Scientist: The binder covers a patch of strands, loops and helices on a DUF1828 domain-containing protein from Oscillatoriaceae.

The target is MVKIITDQQKIKELAESLYWIRTKEPGRFWFQGKDVYFDVFFKVENEEIVWFEFTWQGNVVTWDKNDPVLKTGVTNELNCGDRLYPASKTVNFDSSPNQELLEFVEAVVKICSIEQPIFAKALQFFN

The starting nanobody is DVQLVESGGGLVQPGGSLRLSCAASESINDDTMMAWYRQGPGEQRELVAVILPGNVTIYADSVKGRFTISRDNAKNMVYLLMSNLRPEDTAVYYCNRSPPAPWGQGTQVTVSS

Co-folded model of the target and the binder:
Amino acid sequence: MVKIITDQQKIKELAESLYWIRTKEPGRFWFQGKDVYFDVFFKVENEEIVWFEFTWQGNVVTWDKNDPVLKTGVTNELNCGDRLYPASKTVNFDSSPNQELLEFVEAVVKICSIEQPIFAKALQFFN
Amino acid sequence: DVQLVESGGGLVQPGGSLRLSCAASESINDDTMMAWYRQGPGEQRELVAVILPGNVTIYADSVKGRFTISRDNAKNMVYLLMSNLRPEDTAVYYCNRSPPAPWGQGTQVTVSS
Repeated sequence: MVKIITDQQKIKELAESLYWIRTKEPGRFWFQGKDVYFDVFFKVENEEIVWFEFTWQGNVVTWDKNDPVLKTGVTNELNCGDRLYPASKTVNFDSSPNQELLEFVEAVVKICSIEQPIFAKALQFFN
Repeated sequence: DVQLVESGGGLVQPGGSLRLSCAASESINDDTMMAWYRQGPGEQRELVAVILPGNVTIYADSVKGRFTISRDNAKNMVYLLMSNLRPEDTAVYYCNRSPPAPWGQGTQVTVSS
């Protein structure tokens, strides 16, 4: 498990490394970071975000409209030598939320919301 | 350097309508993400509406069903059609894009009887 970053300057650099990757599927948005294993995904239906997933170095935070509670967990992507399209990974959710991870992700999303409007809407999942 | 100029604000009665405009100095296209924000007295700037690639739109819960974001790429314009206005919609409205431009002066919307 990669240690959660708490240095605000490093968090800012991480947030600013995200950029939009064009996809063909309507309502699906992929942002990829400069670092390997850094991806953020949104699914938009009916003018609202219905699914959000933030993955970083094997850590994952998700939000789903059908179960509107932030969930934390880990992915298998660091244990797999094959980094393919994001749908190829699996997620093992924590039995209770990892609060340190949530705070880290919220900090990144807060900075991203300055640069990318869709993140401003996602910030609402954190309160 | 992109410049964004907001206009179309004014004084309106509750239940009324306004159409805000945002003129961009550089080309916008279907892949440009554009947004409207607002800032009430003593409050922080908050997101109102987003128009994303593919003309996918998202609204703040407080304005959904009443406001409509749209764009006219040929004119480099983004619009916010505001309907059924309420006193709590009173704010300075700003547009912006991704990647962000310097904030403009905004346009004041005041909803008062």

Numbering is sequential along each chain, not by an antibody scheme. How are variants judged?

Colleague: Structures and outcomes alike come from prediction, not experiment. Each variant is compared with the parent, the best design so far. Substituted residues are the binder's, and the residues they touch are the target's.

Scientist: Ile58 in CDR2 rests against Val44, Ile118 and Lys121, while Ser98 in CDR3 hydrogen-bonds to Gln116 and the Glu115 backbone. How do Ile58 to Val and Ser98 to Glu affect complex formation?

Colleague: It is predicted to be strongly disfavoured, with no reliable pose. Valine may underfill its site, or glutamate may repel Glu115.

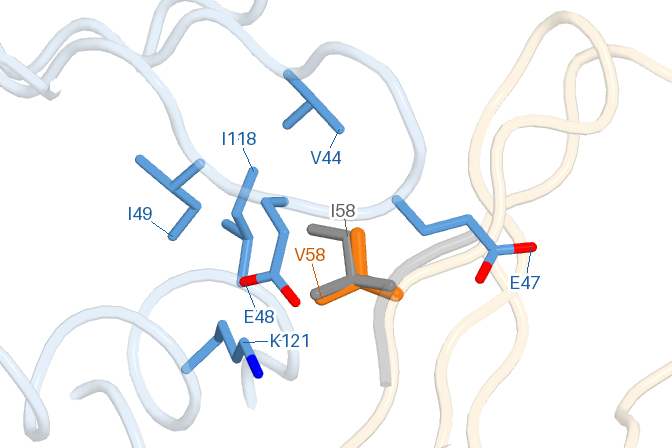
Ile58 to Val near Val44, Ile118 and Lys121, with the old side chain gray, the new orange and target residues blue. Only one of the repeated predictions is pictured each time, with dashes for its possible hydrogen bonds; some don't hold up in repeat predictions, and the text doesn't count them.

Scientist: In CDR2, Leu52 touches Phe29 and Ile118, and Val56 touches Phe29 and Val44. Do Leu52 to Tyr and Val56 to Ile improve complementarity?

Colleague: Yes, predicted binding improves, and this becomes the parent. Tyr52 adds Trp20 and a hydrogen bond to the Ile118 backbone, while Ile56 meets Pro26, Gly27 and Val44. The larger pair probably fills this nonpolar surface better.

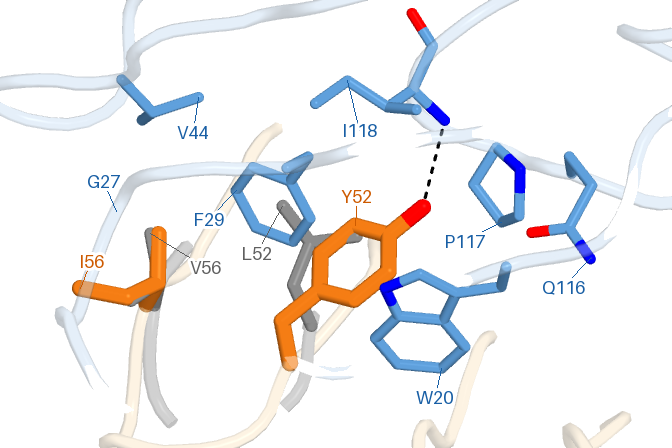
Leu52 to Tyr and Val56 to Ile among Trp20, Phe29, Val44 and Ile118.

Scientist: What is the expected effect of Tyr52 to Asp, giving up that ring against Trp20, Phe29 and Ile118?

Colleague: It is expected to diminish binding greatly, and no dependable complex emerges. A short, charged group probably cannot pay for shedding water among these hydrophobic residues.

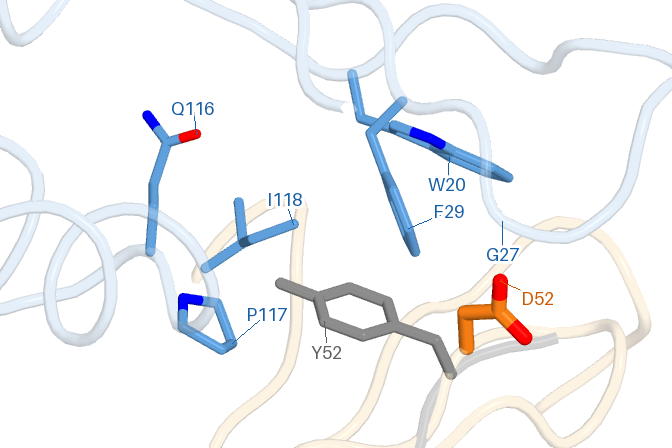
Tyr52 to Asp beside Trp20, Phe29 and Ile118.

Scientist: Pro53 in CDR2 leans on Trp20. Which way does binding move with Pro53 to Glu?

Colleague: Sharply downward in the prediction, leaving the pose uncertain. Proline may both brace the loop and suit the aromatic face better than a carboxylate does.

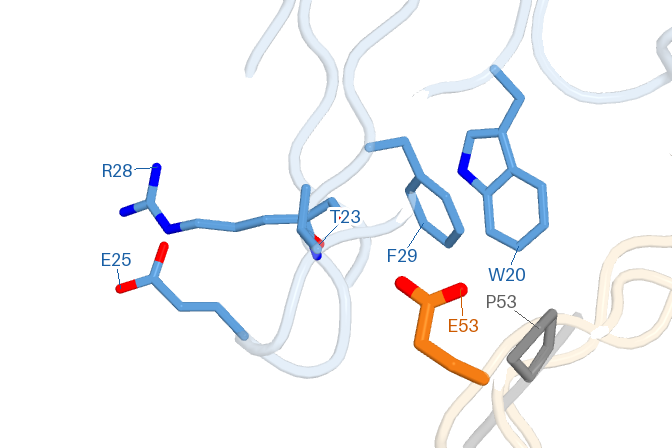
Pro53 to Glu near Trp20 and Phe29.

Scientist: Tyr52 sits against Trp20, Phe29 and Ile118. Tyr59 in CDR2 touches Glu47, and its backbone bonds to Lys121. Would Tyr52 to Trp with Tyr59 to Lys strengthen binding?

Colleague: No, it is predicted to weaken. Trp52 adds Pro117 and Lys59 forms a salt bridge with Glu47, but the hydrogen bonds to Ile118 and Lys121 disappear. Either loss could outweigh the gains.

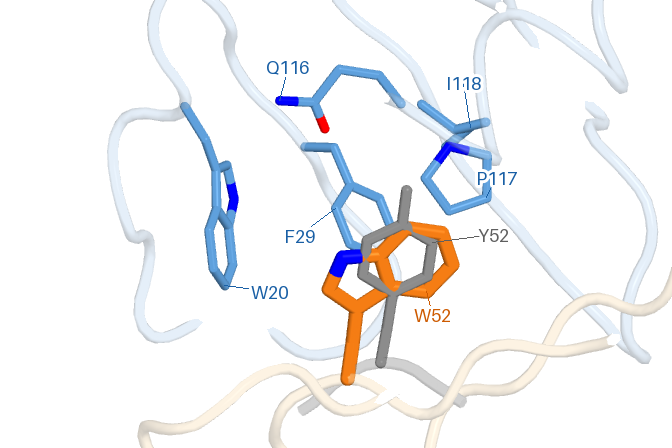
Tyr52 to Trp beside Trp20, Phe29, Pro117 and Ile118.

Scientist: From those same tyrosine contacts, how do Tyr52 to Glu and Tyr59 to Thr affect complex formation?

Colleague: It is predicted to be heavily disfavoured, without a credible pose. This echoes aspartate at 52, though threonine may contribute.

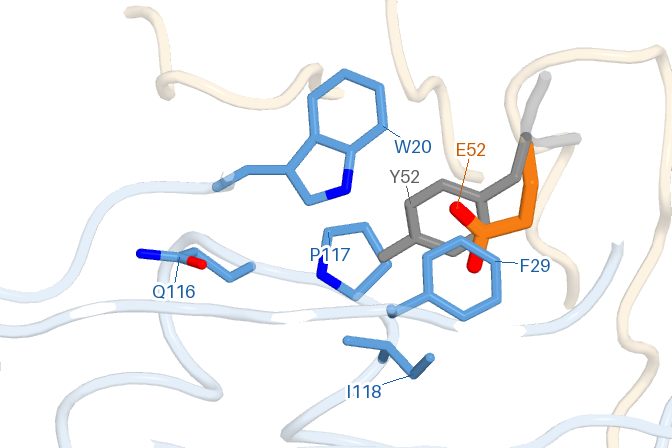
Tyr52 to Glu near Trp20, Phe29 and Ile118.

Scientist: Does Ile58 to Leu improve the fit against Val44, Ile118 and Lys121?

Colleague: Yes, modelled binding improves, and Leu58 is carried forward. It keeps those partners and adds Glu47 and Glu48, while the binder's Lys64 gains a hydrogen bond to the Glu47 backbone. Size is unchanged, so branching farther from the backbone probably suits the site.

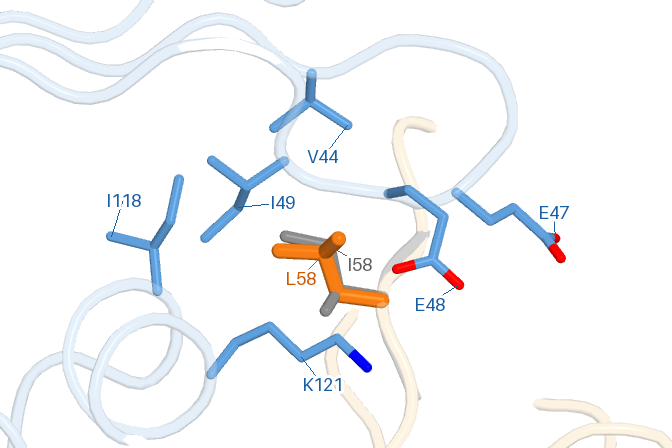
Ile58 to Leu among Val44, Glu47, Glu48, Ile118 and Lys121.

Scientist: What should I expect from Tyr52 to Leu, replacing the ring that spans Trp20, Phe29 and Ile118?

Colleague: Diminished binding is expected. Leucine touches only Phe29, the hydrogen bond goes, and the binder's Ile56 and Leu58 lose contacts too. With this substitution isolated, tyrosine appears to offer more than hydrophobicity.

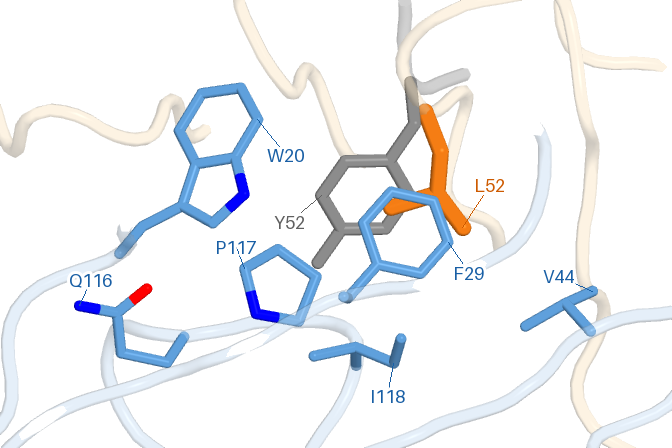
Tyr52 to Leu near Trp20, Phe29 and Ile118.

Scientist: Asn96 in CDR3 has no lasting contact with the target. Which direction does Asn96 to Met take binding?

Colleague: Upward, by prediction, giving a new parent. Met96 reaches Glu115 and Pro117, and the binder's Tyr37 also settles against Pro117. A longer nonpolar chain plausibly covers surface that asparagine leaves unused.

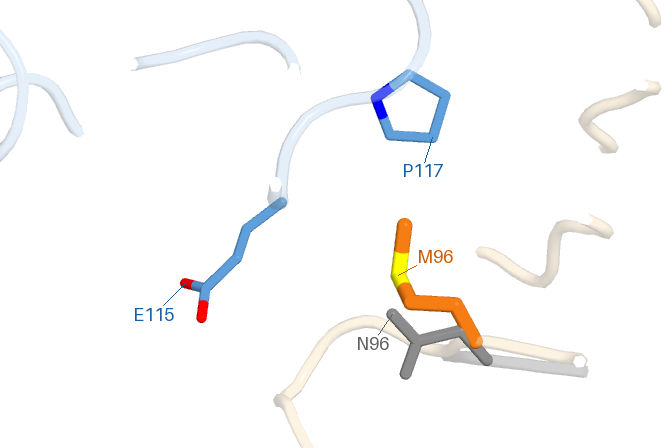
Asn96 to Met beside Glu115 and Pro117.

Scientist: Val50 in CDR2 touches Pro117, and Ile56 now lies against Pro26, Gly27, Phe29 and Val44. Would Val50 to Ile with Ile56 to Glu bind more strongly?

Colleague: No, predicted binding is much weaker, with no settled pose. Charge in the nonpolar surroundings of 56 is a likely cause, but crowding at 50 is possible.

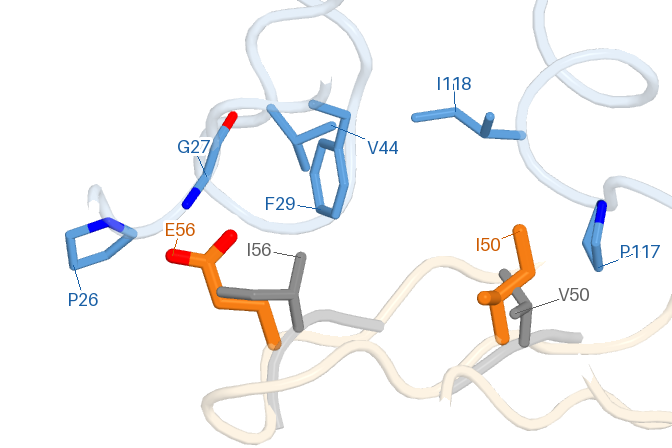
Val50 to Ile and Ile56 to Glu near Pro26, Phe29, Val44 and Pro117.

Scientist: With Val50 on Pro117 and Tyr59 meeting Glu47 and Lys121, what do Val50 to Gln and Tyr59 to Trp do to complex formation?

Colleague: It is predicted to be strongly disfavoured. Yet Gln50 hydrogen-bonds to the backbone of Pro117 and Ile118, and Trp59 to Glu47. The binder's Lys64 loses its bond to Glu47, but the contacts hardly explain so large a drop.

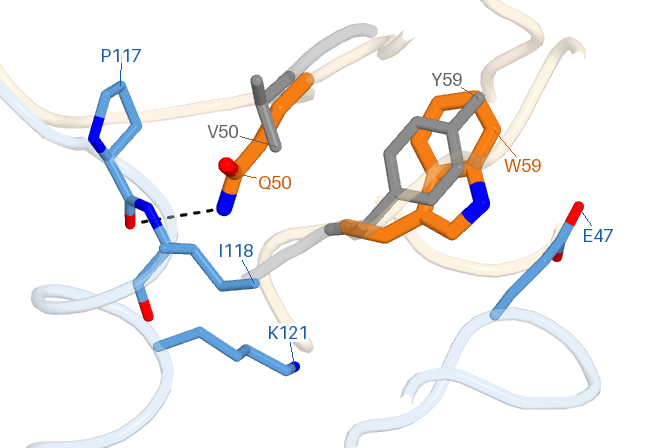
Val50 to Gln and Tyr59 to Trp near Glu47, Pro117, Ile118 and Lys121.

Scientist: Thr57 in CDR2 hydrogen-bonds to Glu47, and Leu58 touches Val44, Glu47, Glu48 and Ile118. Do Thr57 to Gly and Leu58 to Thr improve complementarity?

Colleague: No, computed binding worsens greatly, and the placement is unreliable. Glycine may loosen the backbone, while threonine offers less nonpolar surface.

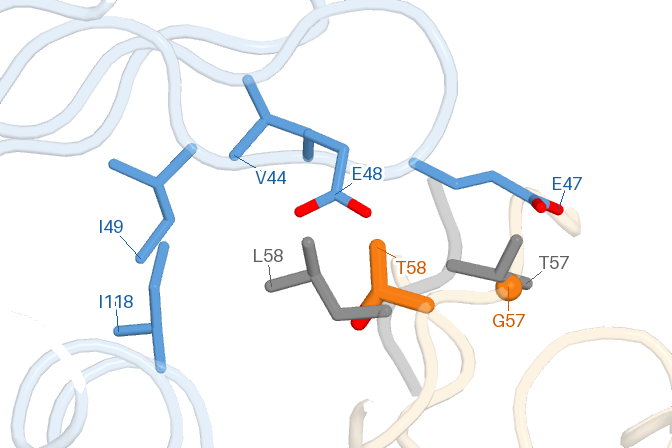
Thr57 to Gly and Leu58 to Thr near Val44, Glu47 and Ile118, with the variant laid onto the parent's pose.

Scientist: In this parent, Pro53 touches both Trp20 and Arg22. What is the expected effect of Pro53 to Glu here?

Colleague: It is expected to diminish binding, though less severely than before. Glu53 only grazes Arg22 and Thr23, so the nearby positive charge apparently cannot compensate for losing Trp20.

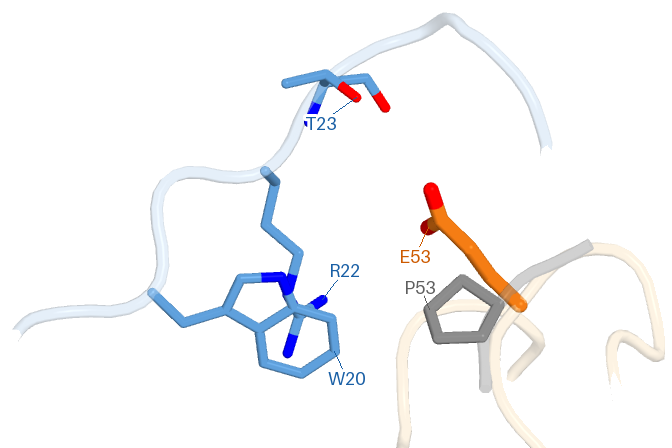
Pro53 to Glu beside Trp20, Arg22 and Thr23.

Scientist: Where does binding go with Val50 to Ser, at the contact with Pro117?

Colleague: Downward, in the model. Serine still touches Pro117, and the binder's Tyr52 gains a hydrogen bond to Gln116, but its Asp31 loses a salt bridge with Arg22 and its Lys64 the bond to Glu47. A small polar group probably covers proline less well.

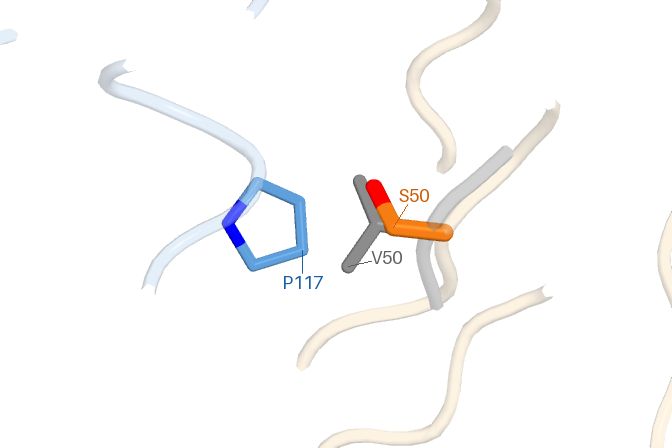
Val50 to Ser beside Pro117.

Scientist: Leu58 nestles among Val44, Glu47, Glu48 and Ile118. Would Leu58 to Trp make binding stronger?

Colleague: No, it is predicted to weaken drastically, with no trustworthy pose. The indole is probably too bulky for this site.

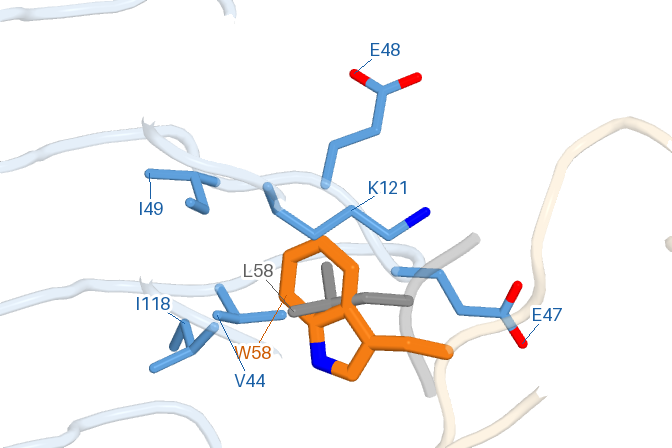
Leu58 to Trp among Val44, Glu47, Glu48 and Ile118.

Scientist: Gly54 in CDR2 makes no steady contact, and Thr57 hydrogen-bonds to Glu47. How do Gly54 to His and Thr57 to Tyr affect complex formation?

Colleague: It is predicted to be favoured, and both enter the parent. His54 reaches Pro26, and Tyr57 lies against Glu47 in place of the hydrogen bond. The binder's Asp31 loses its salt bridge, but added coverage from either ring may outweigh that.

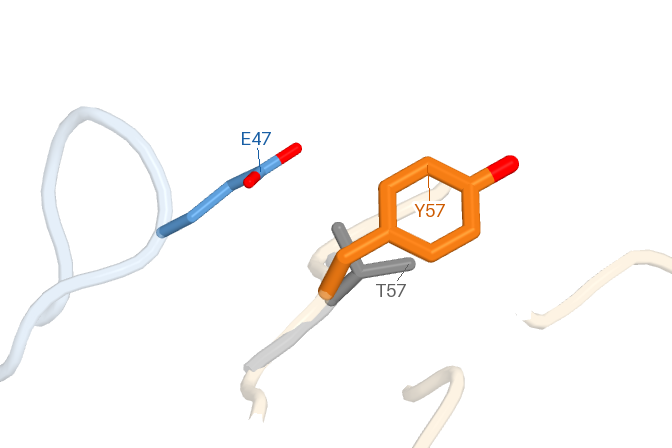
Thr57 to Tyr beside Glu47.

Scientist: Pro53 rests on Trp20, and Leu58 on Val44, Glu47, Glu48, Ile118 and Lys121. Do Pro53 to Ser and Leu58 to Ser improve the fit?

Colleague: No, predicted binding is far worse, and no convincing complex forms. Both remove nonpolar surface, so either could be responsible.

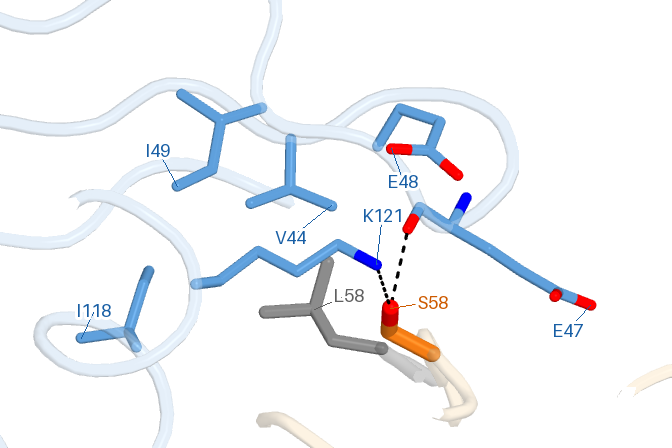
Leu58 to Ser near Val44, Glu47, Ile118 and Lys121.

Scientist: Which design is best overall?

Colleague: The one carrying Tyr52, His54, Ile56, Tyr57, Leu58 and Met96, predicted to bind far better than the start, with a confidently modelled interface.

Its sequence is DVQLVESGGGLVQPGGSLRLSCAASESINDDTMMAWYRQGPGEQRELVAVIYPHNIYLYADSVKGRFTISRDNAKNMVYLLMSNLRPEDTAVYYCMRSPPAPWGQGTQVTVSS

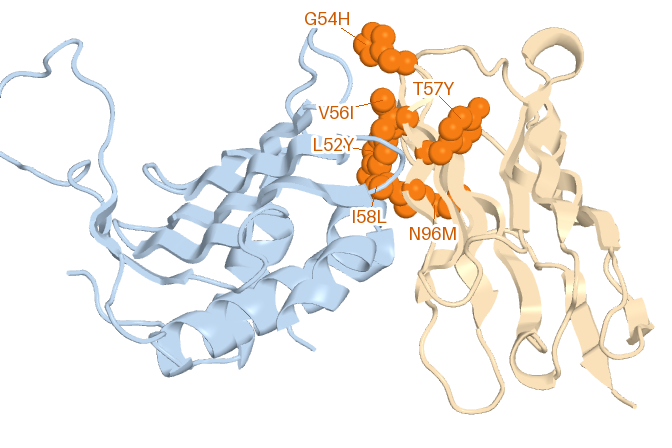
The whole final complex, with the target pale blue, the binder pale orange and side chains that differ from the start as orange spheres.

Scientist: So what does this target want from a binder?

Colleague: The predictions favour close, mostly nonpolar packing led by CDR2. On the binder, that means tyrosine at 52, covering Trp20 and Phe29 and bonding to the Ile118 backbone, proline at 53 against Trp20, and leucine at 58 between Val44 and Ile118. Valine at 50 and methionine at 96 cover Pro117. Ile56, His54 and Tyr57 extend the coverage and Tyr59 is best retained, though none is tested alone.

The predictions disfavour acids at 52 and 53, serine at 50 and tryptophan at 58. Paired substitutions also caution against charge at 56 and smaller residues at 58. Extra hydrogen bonds or salt bridges alone do not ensure better predicted binding.